Biochemist: The target is the SUMO protein smt3 from Cladophialophora: MDDTPAHPDGEGAQQGDVTSRRISIVVKDGHNEVHFKVKGTTKLAKVMDRFCESQGKNPATVRFGIDGERIRPDQTPDDLDMEDGDIIEMTEEQIGGCEQ

The starting nanobody, numbered sequentially like the target, is: EVQLVESGGGVVQPGGSLRLSCAASGSIFIGSIMAWYRQAPGKQRELVALIINVYWTYSADSVKGRFTISRVNAKDTVYLQMNSLRPEDTALYYCYMFNDTYINDYEYWGQGTLVTVSS

Structural biologist: Every structure and outcome here is a computed prediction, not a laboratory measurement.

Biochemist: The first variant changes the binder's Y to S at position 55, W to F at 56 and N to T at 104. In CDR2, Y55 has no steady contact and W56 rests on target M48, D49, P59 and P73. In CDR3, N104 makes a backbone hydrogen bond to target K39. What happens?

Structural biologist: It is a better predicted binder and becomes the parent sequence. The pose shifts, F56 keeps those partners and adds target A45, while S55 and T104 only graze the target. Binder L47 and L50 gain packing, and binder D61 pairs with target R70. The smaller ring may seat more snugly, though no change is isolated.

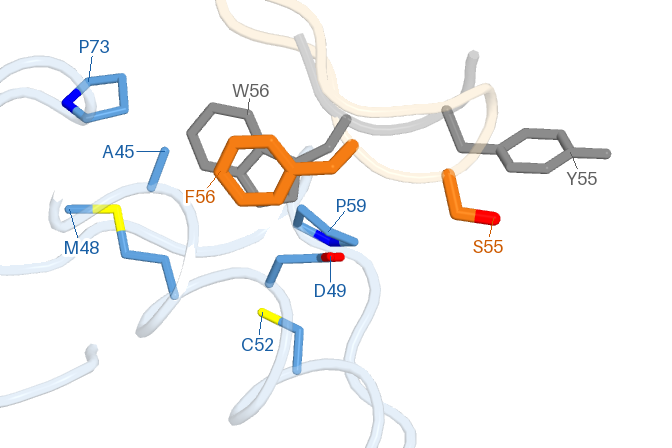
W to F at 56 and Y to S at 55 near target A45, M48, D49, P59 and P73, with old side chains gray, new ones orange and target residues blue. Throughout, dashed lines are the polar contacts of just the one model drawn; a bond that most other predictions lack is treated as absent in the text.

Biochemist: What about I to G at position 33 and D to L at 100? In CDR1, I33 lies against target K43 and K46; in CDR3, D100 forms salt bridges with target K39 and K46.

Structural biologist: The predicted effect is strongly negative, and no reliable pose emerges. Glycine removes packing and leucine cannot balance the lysines' charge, so either could be responsible.

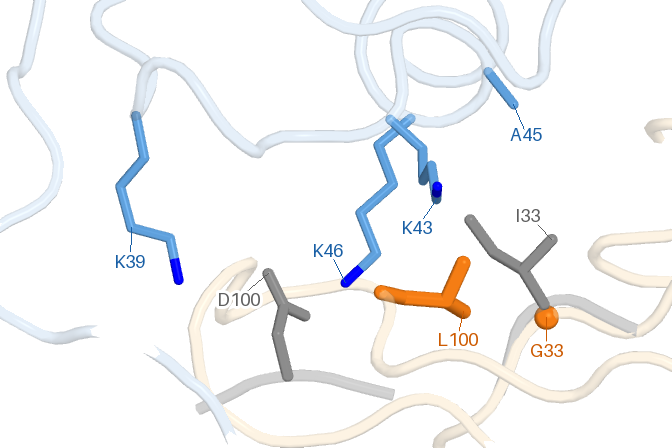
I to G at 33 and D to L at 100, overlaid on the parent pose near target K39, K43 and K46.

Biochemist: Take L to P at position 50, T to S at 104 and D to R at 105. L50 covers target A45, P73 and D74, and T104 brushes V18. D105 pairs with target K39 and hydrogen-bonds to T41.

Structural biologist: This is expected to hurt badly, leaving the placement uncertain. Proline may distort the binder's strand, and arginine would bring positive charge to a lysine.

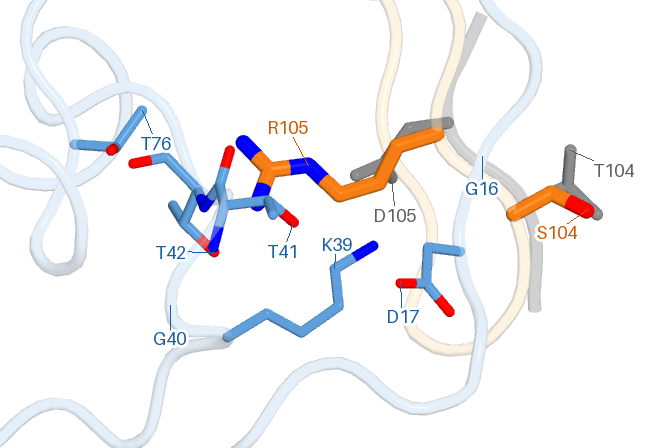
D to R at 105 and T to S at 104, overlaid on the parent pose near target K39 and T41.

Biochemist: And I to H at position 52, Y to W at 96 and D to E at 100? I52 touches target A45 and D49, Y96 packs against and hydrogen-bonds to target K43, and D100 bridges its two lysines.

Structural biologist: That is a much poorer predicted binder. E100 keeps both salt bridges, and hydrogen bonds form from E100 to target T42 and from H52 to target D49. But the pose moves, W96 lacks the bond to K43, and binder L50 and Y102 lose packing. The new bonds apparently don't compensate.

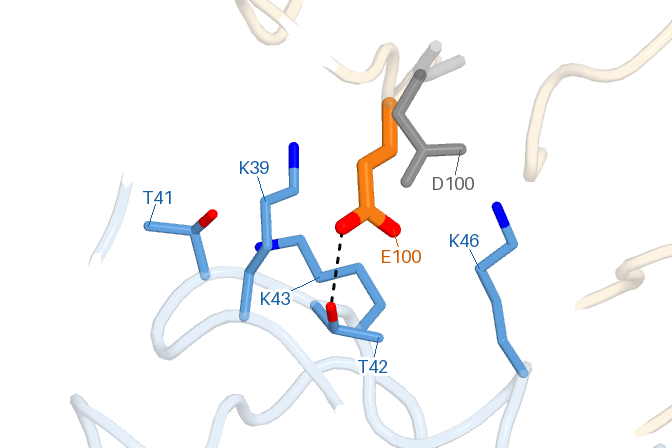
D to E at 100 beside target K39, T42 and K46.

Biochemist: Suppose we change N to Y at position 53, F to V at 56 and D to T at 100. N53 just reaches target D49, F56 covers the patch around target M48, and D100 holds the lysines.

Structural biologist: The predicted effect is heavily negative, with no dependable complex. Valine probably covers too little of the patch, and threonine gives up the charge.

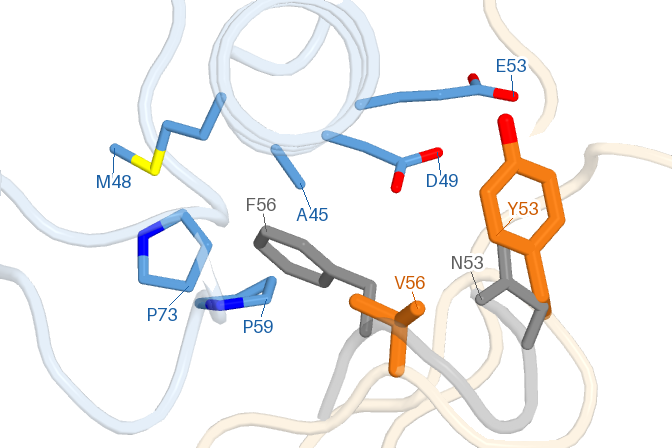
F to V at 56 and N to Y at 53, overlaid on the parent pose near target M48, D49 and P59.

Biochemist: How about L to K at position 50, Y to Q at 102 and E to D at 107? L50 sits on target A45, P73 and D74. Y102 meets target R22 through packing and a backbone hydrogen bond, and E107 skims target A13 and Q14.

Structural biologist: They are expected to hurt greatly, and the binding mode is unresolved. Burying lysine's charge against alanine and proline is one plausible cost.

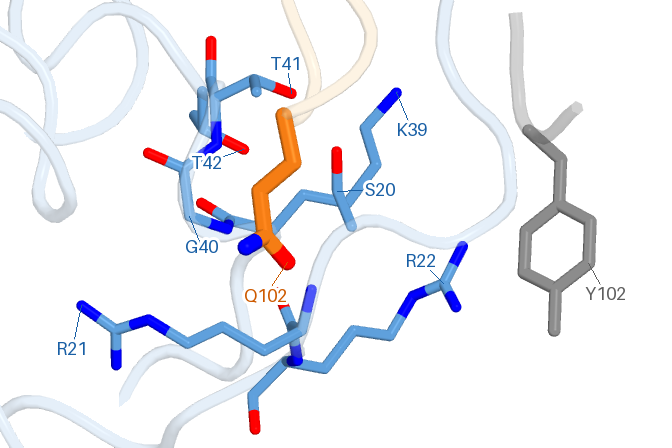
Y to Q at 102, overlaid on the parent pose near target R22.

Biochemist: Consider I to L at position 52 and F to L at 56, which share target A45 and D49. F56 also touches target M48, P59 and P73.

Structural biologist: The result is a far poorer predicted binder. L56 misses target P73, binder L52 and L50 lose target A45, and binder K64 loses a salt bridge to target E93. Leucine may not span the patch as a flat ring does.

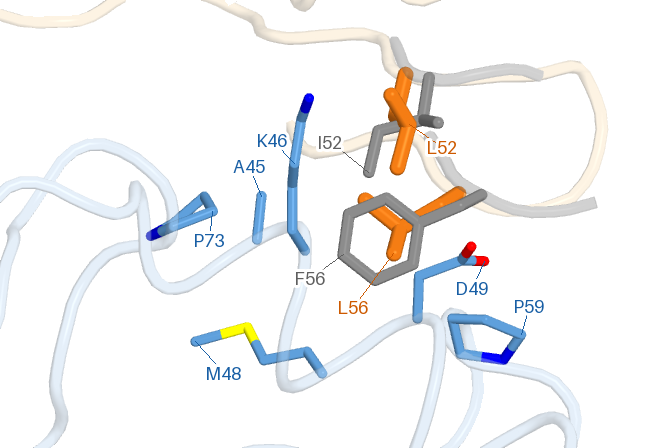
F to L at 56 and I to L at 52 near target A45, D49 and P73.

Biochemist: What of L to I at position 50, Y to K at 96 and D to G at 100? L50 lies over target A45, P73 and D74, Y96 holds target K43, and D100 pairs with target K39 and K46.

Structural biologist: The predicted effect is severely negative, without a credible pose. Adding a positive charge and removing a negative one likely suits this lysine-rich surface poorly.

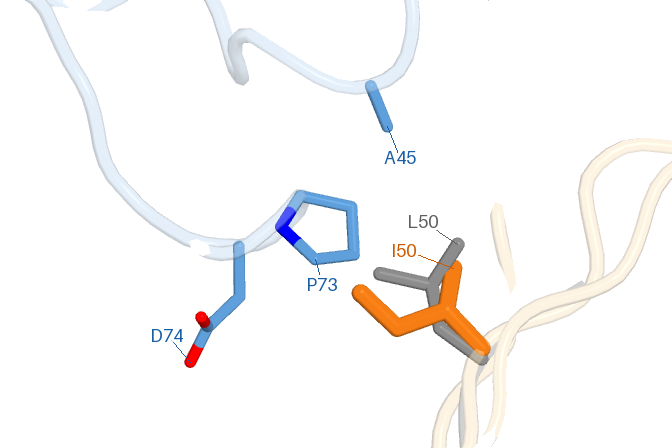
L to I at 50, overlaid on the parent pose near target A45, P73 and D74.

Biochemist: Now I to L at position 52 comes with F to Y at 98. I52 contacts target A45 and D49, and F98, in CDR3, leans on target K43.

Structural biologist: This pair is expected to help, and both enter the parent sequence. In a shifted pose, Y98 keeps K43 and hydrogen-bonds to the backbone of target T41, although L52 and L50 lose A45. The added hydroxyl plausibly explains the gain. Since L52 is tolerated here, L56 looks the likelier culprit in the earlier double change.

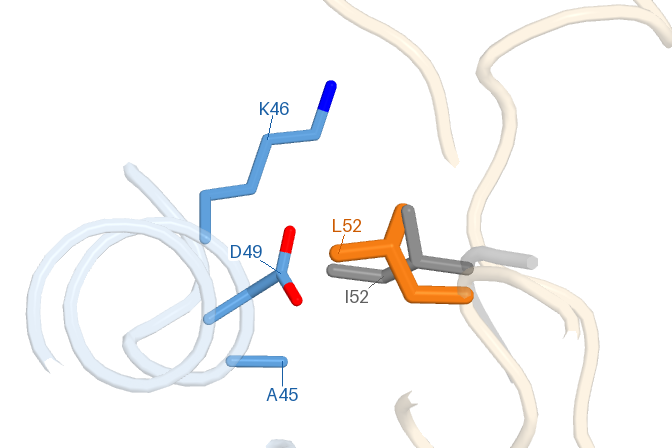
I to L at 52 beside target A45, K46 and D49.

Biochemist: What follows from F to Q at position 56, Y to I at 58 and D to N at 100? F56 and Y58 both rest on target P73, F56 also covers the M48 patch, and D100 has its salt bridges.

Structural biologist: A much poorer predicted binder, with no trustworthy placement. Aromatic rings stack well on proline, so losing both probably matters, as may neutralizing D100.

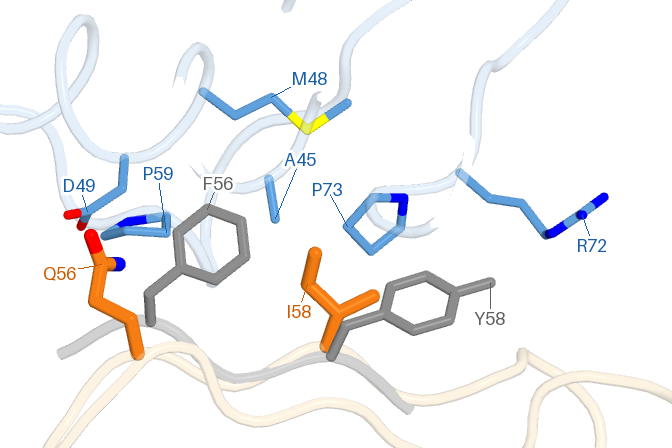
F to Q at 56 and Y to I at 58, overlaid on the parent pose near target M48, P59 and P73.

Biochemist: Then take T to I at position 57, T to N at 101 and I to R at 103. T57 has no steady partner, T101 makes a backbone hydrogen bond to target K39, and I103 grazes target D17 and K39.

Structural biologist: The predicted effect is positive, and all three join the parent sequence. I57 still has no steady contact, N101 keeps the backbone bond, and R103 brushes target V18, T19 and K39. These contacts don't explain the gain.

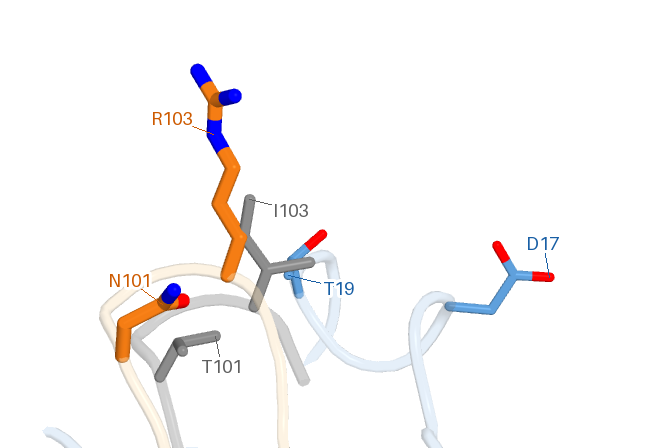
I to R at 103 and T to N at 101 near target D17 and T19.

Biochemist: What about G to K at position 31, Y to E at 102 and T to I at 104? G31 has a backbone hydrogen bond to target K46, Y102 lies on target R22, and T104 skims target Q14, G16 and K39.

Structural biologist: The predicted effect is about neutral, so the parent sequence stays. E102 forms a salt bridge with R22, while K31 only grazes K46 and I104 only K39. The new bridge may offset the lost bond.

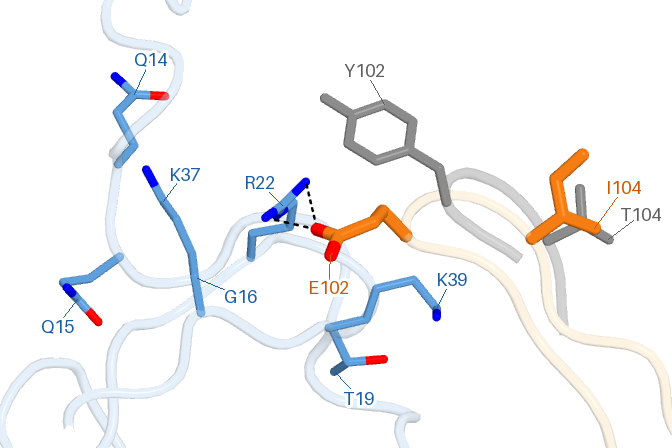
Y to E at 102 and T to I at 104 near target R22 and K39.

Biochemist: And N to I at position 53, F to Y at 56 and Y to I at 58? N53 now hydrogen-bonds to target D49, F56 covers the M48 patch, and Y58 touches target P73.

Structural biologist: These are expected to hurt substantially, and the pose becomes uncertain. Isoleucine's side chain cannot hydrogen-bond at 53 or supply a ring at 58, so the hydroxyl on Y56 need not be the cause.

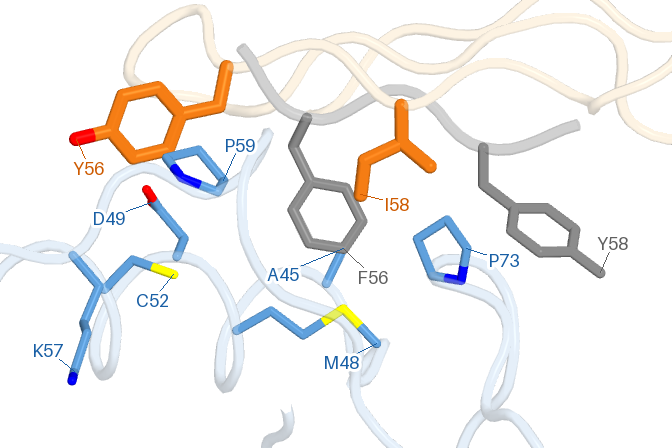
F to Y at 56 and Y to I at 58 near target M48, D49 and P73.

Biochemist: Suppose we change Y to E at both positions 102 and 106, where the rings rest on target R22 and Q14, respectively.

Structural biologist: It is neither a better nor a poorer predicted binder, and is not carried forward. E102 makes a backbone hydrogen bond to R22, and E106 has no steady contact. Binder T104 gains a backbone bond to target K39, while binder N99 loses its bond to target K46. Both rings appear dispensable.

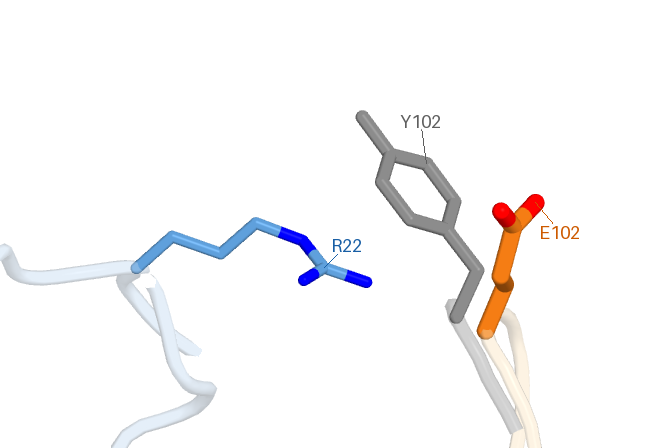
Y to E at 102 beside target R22.

Biochemist: How do R to H at position 103, D to Y at 105 and Y to M at 108 fare? R103 brushes target V18, T19 and K39, D105 holds target K39 and T41, and Y108 has no steady partner.

Structural biologist: The predicted effect is sharply negative. The pose shifts and none of the new residues makes steady contact. Binder N99 and N101 lose hydrogen bonds, and D100 trades its salt bridge with target K46 for a backbone bond. D105 may help anchor the whole loop.

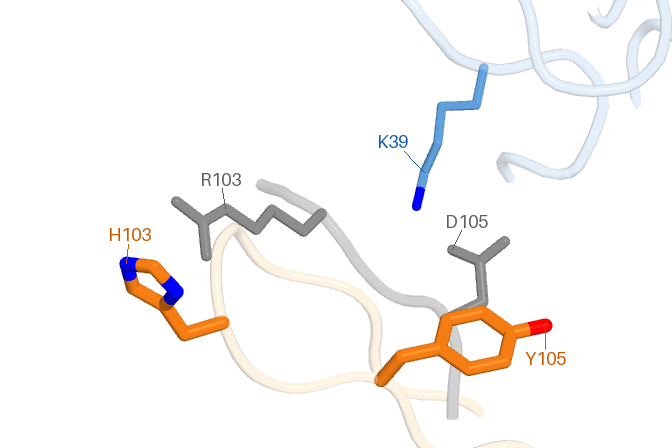
D to Y at 105 and R to H at 103 near target K39, with the old binder overlaid on the new pose.

Biochemist: What about D to E at position 105, Y to T at 106 and Y to P at 108? D105 engages target K39 and T41, Y106 touches target Q14, and Y108 has no regular contact.

Structural biologist: They are expected to hurt a great deal. The binder moves, none of the three makes steady contact, D100 and N101 lose their bonds to target K39, and N99 loses its bond to K46. Glutamate may be too long, or proline may reshape the loop.

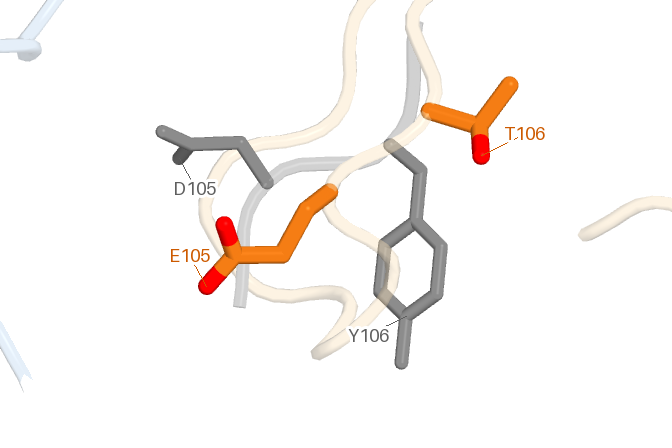
D to E at 105 and Y to T at 106, with the old binder overlaid on the new pose.

Biochemist: Consider L to T at position 52, Y to I at 98 and Y to W at 106. L52 lies against target D49, Y98 engages target T41 and K43, and Y106 meets target Q14.

Structural biologist: This is a far poorer predicted binder, lacking a convincing pose. Isoleucine offers neither a ring for the lysine's chain nor a hydroxyl for T41, which may contribute.

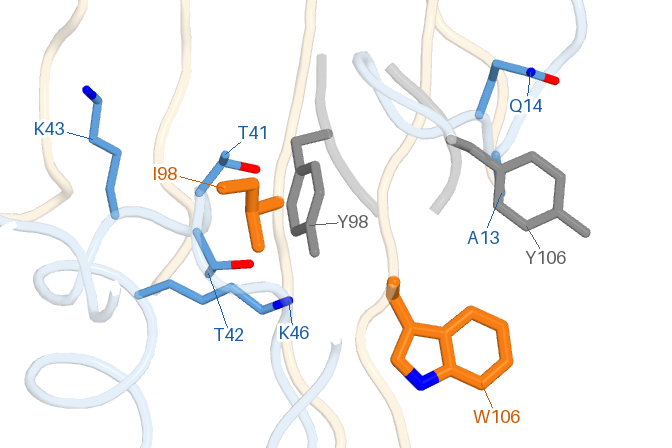
Y to I at 98 and Y to W at 106 near target Q14, T41 and K43.

Biochemist: And Y to K at position 58, Y to T at 98 and R to F at 103? Y58 rests on target P73, Y98 on target K43 and T41, and R103 skims target V18, T19 and K39.

Structural biologist: The predicted effect is strongly negative, and no placement is reliable. Removing packing rings from two separate loops is a likely reason.

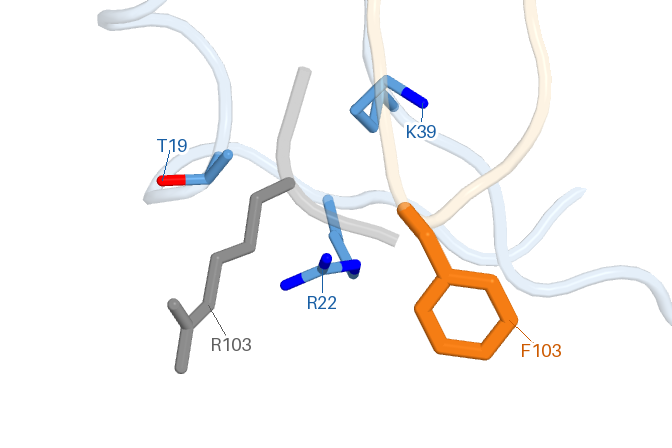
R to F at 103, overlaid on the parent pose near target T19, R22 and K39.

Biochemist: What of I to W at position 33, Y to F at 98 and Y to R at 108? I33 sits against target K43 and K46, Y98 holds target T41 and K43, and Y108 has no steady contact.

Structural biologist: They are expected to hurt badly, with the pose left in doubt. Earlier parent sequences dock with F98, so I suspect crowding by W33 or the charge of R108.

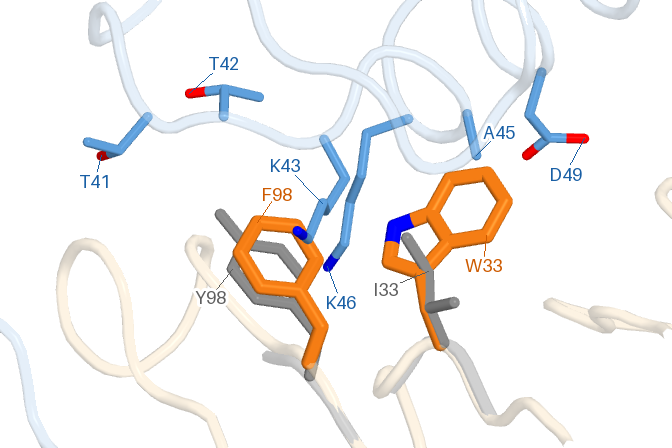
I to W at 33 and Y to F at 98, overlaid on the parent pose near target T41, K43 and K46.

Biochemist: Which design comes out best overall?

Structural biologist: The eleventh variant, carrying L52, S55, F56, I57, Y98, N101, R103 and T104. It is a far better predicted binder than the start, with a confidently modelled interface: EVQLVESGGGVVQPGGSLRLSCAASGSIFIGSIMAWYRQAPGKQRELVALILNVSFIYSADSVKGRFTISRVNAKDTVYLQMNSLRPEDTALYYCYMYNDNYRTDYEYWGQGTLVTVSS

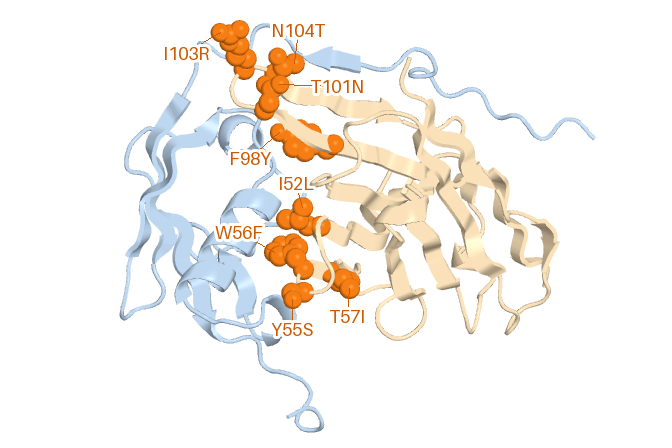
The final complex, with the target pale blue, the binder pale orange and side chains that differ from the start as orange spheres.

Biochemist: So what does this target want from a binder?

Structural biologist: The predictions favor two complementary surfaces. For target K39, K43 and K46, they favor binder aspartates at 100 and 105, tyrosines at 96 and 98 combining packing with hydrogen bonds, and a medium-sized hydrophobic residue such as I33. For the patch spanning target A45, M48, D49, P59 and P73, they favor rings at binder 56 and 58, leucine at 50, leucine or isoleucine at 52, and N53 bonding to D49. Binder 102 and 106 tolerate glutamate.

They argue against removing the aspartates, placing positive charge at binder 96 or 105, replacing the central rings with nonaromatic side chains, or greatly resizing position 33. Because every variant combines changes, these preferences for individual positions remain inferences.